Changing a nanobody against a PilZ domain protein

The target was a PilZ domain-containing protein from Myxococcota, possibly one domain of a longer chain. Its site lay mainly on beta strands, with a largely nonpolar patch beside a group of basic side chains.

Target sequence: MTLGAITIAQGGQGEALAFAGEVLHVVIERAYAPGAPLSITLAREAGALSLSGKTIGSKRREDGRFDVRVRLVSLRREDRATLEALAAVRG

Starting nanobody: QVQLVESGGGLVQAGGSLRLSCAASGSISDDYEMGWYRQAPGKERELVAAIDDDGLTDYADSVKGRFTISRDNAKNTVYLQMNSLKPEDTAVYYCNFLEFASVGEDLEILEYWGKGTPVTVSS

Folding the sequences together gives this model.
Amino acid sequence: MTLGAITIAQGGQGEALAFAGEVLHVVIERAYAPGAPLSITLAREAGALSLSGKTIGSKRREDGRFDVRVRLVSLRREDRATLEALAAVRG
Amino acid sequence: QVQLVESGGGLVQAGGSLRLSCAASGSISDDYEMGWYRQAPGKERELVAAIDDDGLTDYADSVKGRFTISRDNAKNTVYLQMNSLKPEDTAVYYCNFLEFASVGEDLEILEYWGKGTPVTVSS
């Protein structure tokens, strides 16, 4: 269903839902201003991923949480491959 | 389904300008991001500039102040104005379209890429 649970160093937690084109789509309890830097920890059984990025934008969901899109920056090849593999299994 | 057609690349001397175009066609949602990535030989693909459906822009640090992305909503086309070009801007430039879609309770990012348009900046 999801790529995994996430924690945002700048505040909030939730789930990563999709990854493509260097963009991670997450659902969290709060919105972030466009361009805001985010540090994201994605939990996995094989070990957490530490990801950095910038918010593209936030949109409120009907359940009160926010769809937040994050463009990942300085993404290492191995972390990209891990995210692509997670996204391929789910989609 | 979205198809992307790039144009505007070519050979230009350092200090010159080029304008890239990317026209999107097909079924286009109102929740998306379009932009340009580039890839030089032996290097990883990198973001150049992006613009979302609300008009918010994002630029790589290496092109800020020199490149401008803009959008013509009536034509579903984005443009990249590249000024003060440098030899290190030499790369294949790819148009990118990300569609943010809800499928039931699942969220998906649908990813589309153009074929790429070469840009060569000679010294």

Numbering is sequential along each chain, not by an antibody scheme. All structures and outcomes here are computed predictions, with no binding experiments behind them.

The nanobody's CDR3 loop covered target residues Leu17 to Ala20, Val23 and His25, while acidic residues in CDR1 and CDR2 paired with target Lys54, Lys59, Arg69 and Arg71. Every change was made in the nanobody and compared with the parent sequence, meaning the best design up to that point.

The Glu33Tyr + Phe100Gln variant's predicted affinity decreased. In the parent, CDR1's Glu33 touched target Ile56 and formed a salt bridge with Arg71, while CDR3's Phe100 lay against target Arg69. The variant could not be placed reliably, and losing either the charge or the ring could have been responsible.

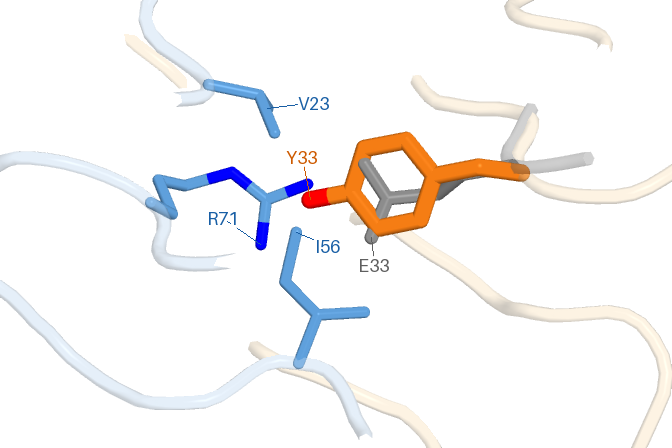
Glu33Tyr laid onto the parent's pose near target Val23, Ile56 and Arg71, with the old side chain gray, the new one orange and target residues blue. In every panel, a dashed line is a polar contact in that particular model; the text follows the consensus of the predictions, so the two can differ.

With Asp53Glu + Glu105Gly, predicted engagement was enhanced, and this became the parent sequence. Asp53 in CDR2 had made no lasting contact, but the longer glutamate reached target Lys59 and Arg69. Position 105 in CDR3 had no stable contact either way, and framework Arg45 no longer sat near the like-charged target Arg80. The new salt bridges are a plausible cause, though neither change was tried alone.

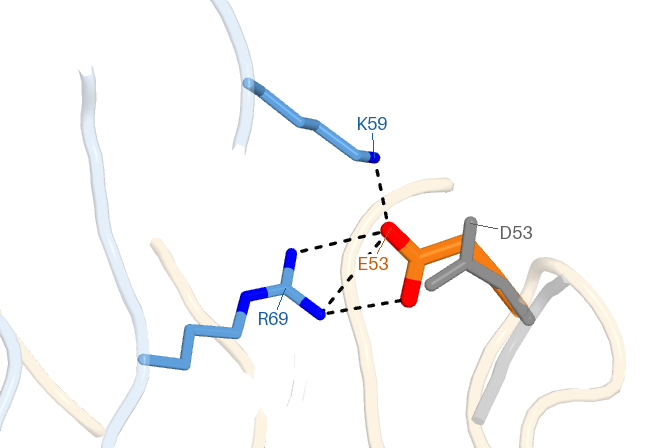
Asp53Glu with target Lys59 and Arg69.

When Ala50Asp + Glu108Asp was made, the nanobody was predicted to bind far worse. Ala50 in CDR2 had grazed target Arg71, and Glu108 in CDR3 had paired with target Arg90. No dependable pose emerged; one possibility is that Asp50 crowded the acids already around Arg71.

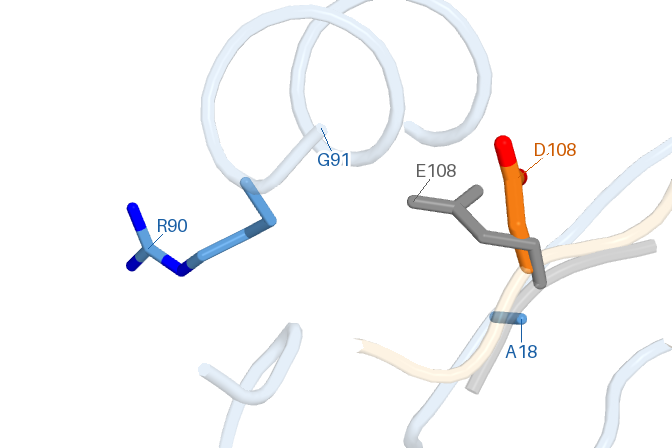
Glu108Asp with target Ala18, Arg90 and Gly91.

Next to the parent, Glu33Asn was predicted to bind far worse. This change alone left the pose uncertain. Asparagine is shorter and neutral, which suggests that the salt bridge to target Arg71 anchored the complex.

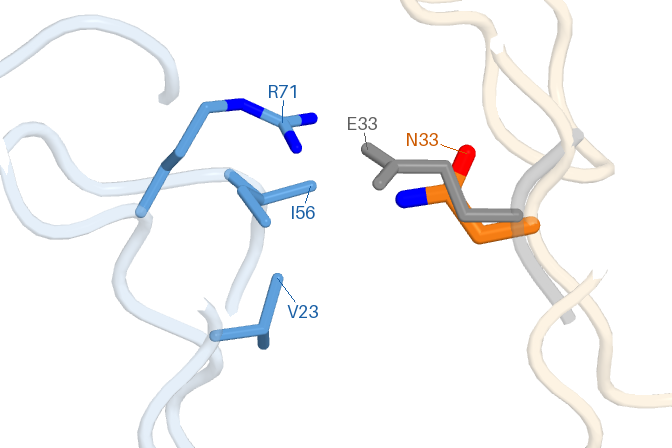
Glu33Asn laid onto the parent's pose near target Val23, Ile56 and Arg71.

Glu33Asp + Glu53Ser came out far worse in predicted binding, with no reliable pose. Aspartate kept the charge facing target Arg71 but shortened its reach, while serine removed the acid serving Lys59 and Arg69. Their effects could not be separated.

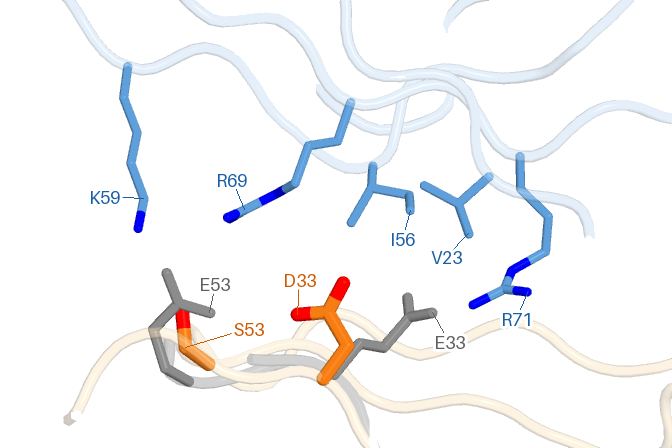
Glu33Asp + Glu53Ser with target Val23, Ile56, Lys59, Arg69 and Arg71.

Upon Glu111Ile, the modelled complex formed less readily. Glu111 in CDR3 had hydrogen-bonded to the backbone of target Gly21, whereas isoleucine rested against Ala20. Glu53 also lost its bridge to target Arg69, so the new nonpolar contact apparently did not repay the polar losses.

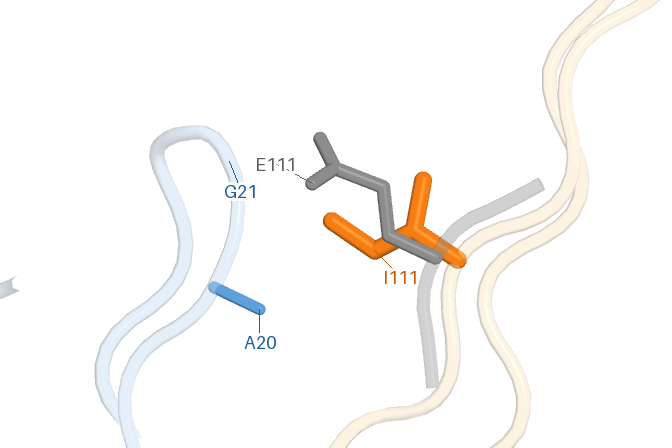
Glu111Ile with target Ala20 and Gly21.

The Asp54Thr + Asp58Gln variant's predicted affinity decreased sharply, and its placement was uncertain. In CDR2, Asp54 had only brushed target Lys59, while Asp58 had bridged Lys54 and Arg71. Removing both charges probably suited this basic surface poorly.

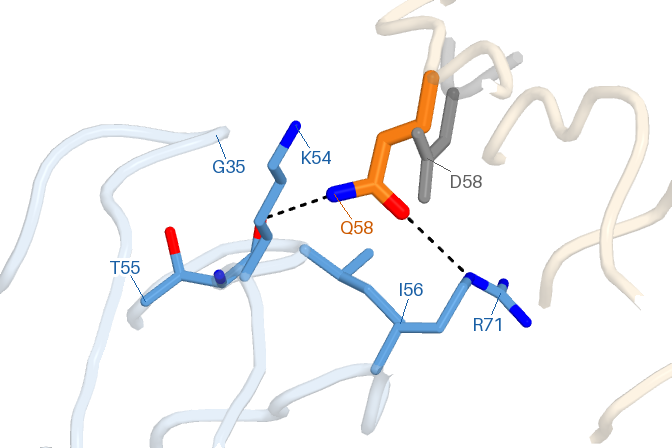
Asp58Gln with target Gly35, Lys54, Thr55, Ile56 and Arg71.

With Leu56Phe + Ile109Met, predicted engagement was severely impaired. Leu56 in CDR2 had rested on target Pro34, and Ile109 in CDR3 on Ala18, Phe19, Ala20 and Val23. Both replacements were hydrophobic, yet no trustworthy pose resulted, suggesting that shape mattered at one or both sites.

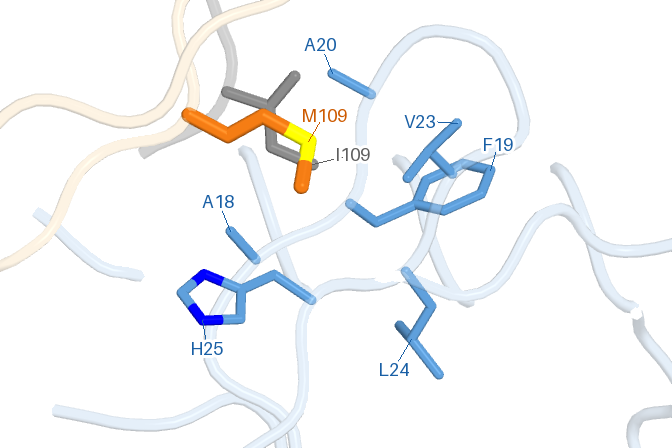
Ile109Met with target Ala18, Phe19, Ala20, Val23, Leu24 and His25.

When Phe100Gln + Ile109Met was made, the nanobody was expected to bind far worse. The pair removed the ring lying on target Val23 and Arg69, along with the branched side chain on the neighboring patch. The pose was unresolved, perhaps because flexible replacements fitted that surface less snugly.

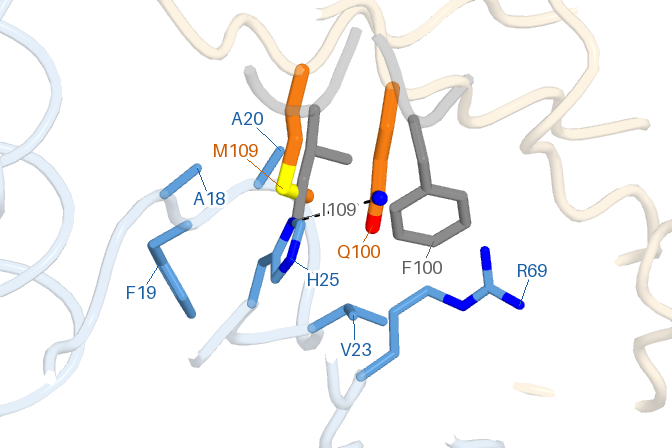
Phe100Gln + Ile109Met with target Ala18, Phe19, Ala20, Val23, His25 and Arg69.

Compared with the parent, Glu108Trp was predicted to bind better, and it was carried forward. A salt bridge to target Arg90 gave way to packing against Arg90 and Gly91, while nanobody Asp31 lost its bridge to Arg69. A broad indole can lie along an arginine side chain, which may have been worth more than the ion pair.

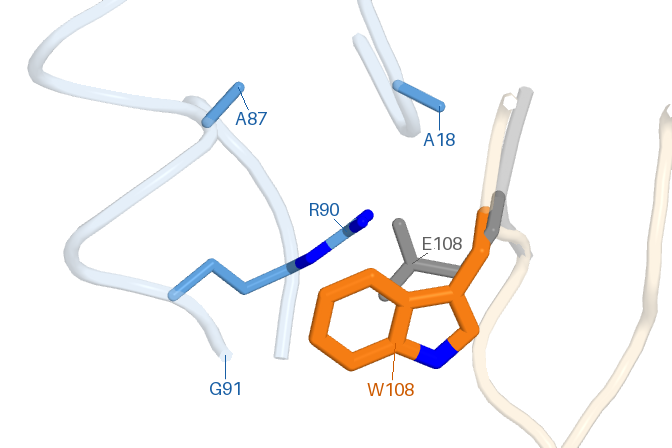
Glu108Trp with target Ala18, Ala87, Arg90 and Gly91.

Leu107Arg + Glu111Gln came out ahead in predicted binding and became the parent sequence. In CDR3, Arg107 kept leucine's contacts with target Leu17 and His25 and its backbone hydrogen bond to Arg90, but lost Ala18 and approached the like-charged Arg61. Gln111 gave up the Gly21 hydrogen bond and only skimmed Ala20 and Gly21. These contacts do not explain the gain.

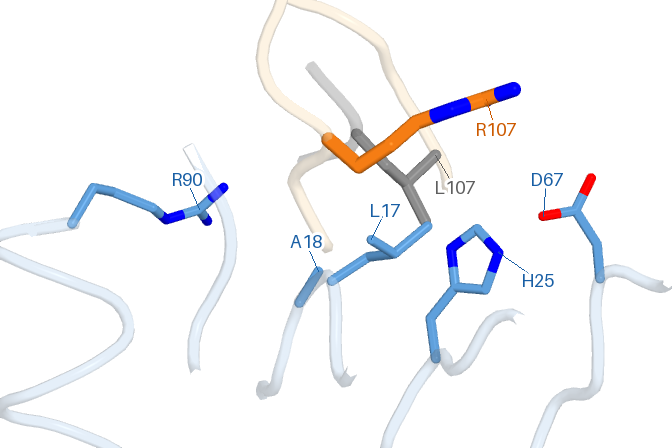
Leu107Arg with target Leu17, Ala18, His25, Asp67 and Arg90.

Upon Glu53Ser + Asp58Trp, the modelled complex formed about as readily, and the parent was retained. Ser53 lost the bridges to target Lys59 and Arg69, and Trp58 leaned on Arg71 instead of pairing with it. Nanobody Asp31 switched from Lys59 to Arg69, Asp54 lost Lys59, and Leu56 left Pro34. New contacts from Leu98 to target Ala20 and from the Gly105 backbone to target Arg61 may have compensated.

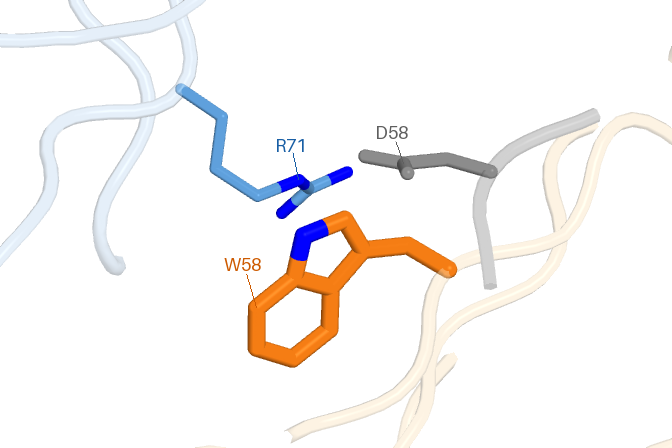
Asp58Trp with target Arg71.

The Leu56Thr + Asp58Trp variant's predicted affinity decreased. Thr56 lost target Pro34, and Trp58 again traded the Arg71 bridge for packing. Nanobody Glu53 and Asp54 lost their salt bridges too, apparently outweighing new contacts from Asp31, Glu44 and Leu98 to target Arg69, Arg77 and Ala20, respectively.

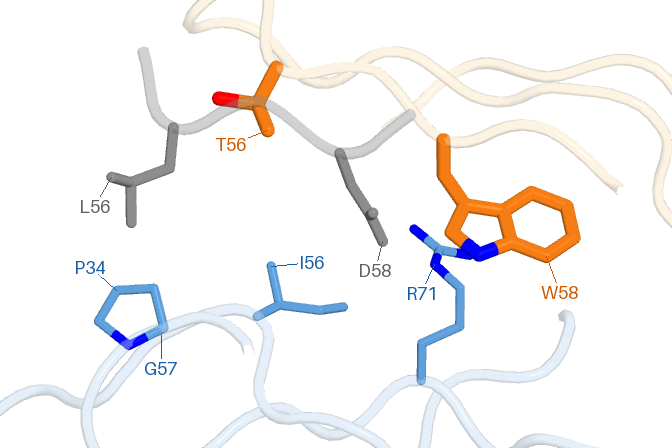
Leu56Thr + Asp58Trp with target Pro34, Ile56, Gly57 and Arg71.

With Glu53Ser + Leu56Thr, predicted engagement was greatly impaired. Ser53 gave up target Lys59 and Arg69, and Thr56 left Pro34 to graze Ile56. Asp31 regained target Arg69 and Gln111 bonded to the Gly21 backbone, but this seemingly could not offset CDR2's losses.

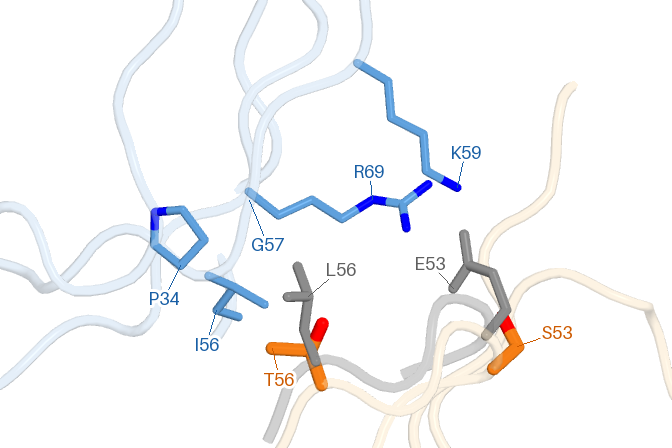
Glu53Ser + Leu56Thr with target Pro34, Ile56, Gly57, Lys59 and Arg69.

When Leu56Ile + Phe100Ser was made, the nanobody was predicted to bind far worse, with no credible pose. Isoleucine reshaped the side chain facing target Pro34, while serine removed the ring covering Val23 and Arg69. The latter was the more drastic change, but it was not isolated.

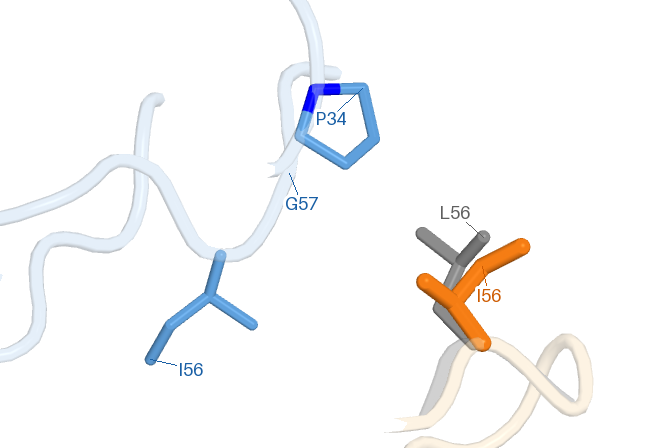
Leu56Ile laid onto the parent's pose near target Pro34, Ile56 and Gly57.

Next to the parent, Asp58Trp alone was predicted to bind far worse. Packing replaced the bridge to target Arg71, and Glu53 and Asp54 lost their bridges, although Asp31, Leu98 and Gln111 gained contacts with target Arg69, Ala20 and Gly21. The same tryptophan had cost less alongside Thr56 and about nothing alongside Ser53, so its effect appeared to depend on the rest of CDR2.

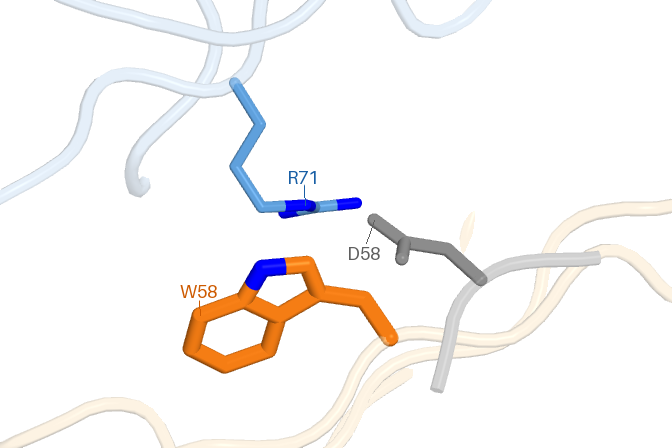
Asp58Trp with target Arg71.

The best design carried Asp53Glu + Glu105Gly + Leu107Arg + Glu108Trp + Glu111Gln. It was predicted to bind far better than the starting nanobody, with a confidently modelled interface.

Final nanobody: QVQLVESGGGLVQAGGSLRLSCAASGSISDDYEMGWYRQAPGKERELVAAIDEDGLTDYADSVKGRFTISRDNAKNTVYLQMNSLKPEDTAVYYCNFLEFASVGGDRWILQYWGKGTPVTVSS

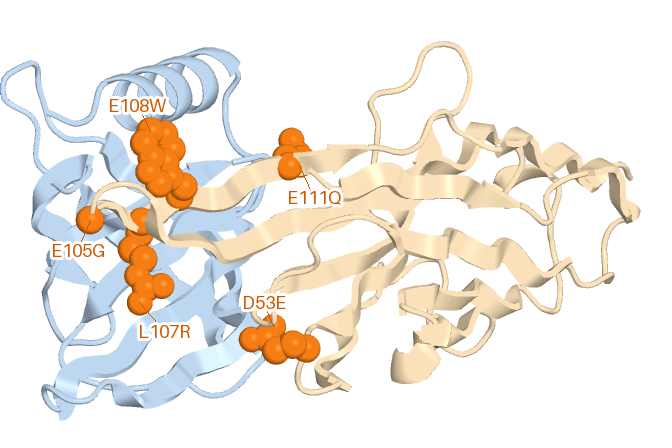
The final complex, with the target pale blue, the nanobody pale orange and side chains differing from the start as orange spheres.

The predictions favor a binder that meets this target's basic group with acids: Glu33 and Asp58 at target Arg71, and Glu53, supported by Asp31 and Asp54, at Lys59 and Arg69. They also favor close packing, with Leu98, Phe100 and Ile109 over the patch around target Val23, and Leu56 on Pro34, although these positions were not probed singly. At target Arg90, they prefer an aromatic Trp108 to an acid, and nearby Arg107 can cover Leu17 and His25.

They argue against replacing Glu33, putting isoleucine at 111, or introducing Trp58 alone. Pairs of changes that removed Phe100 or Ile109 also fared poorly. A new contact is best judged together with those it displaces elsewhere.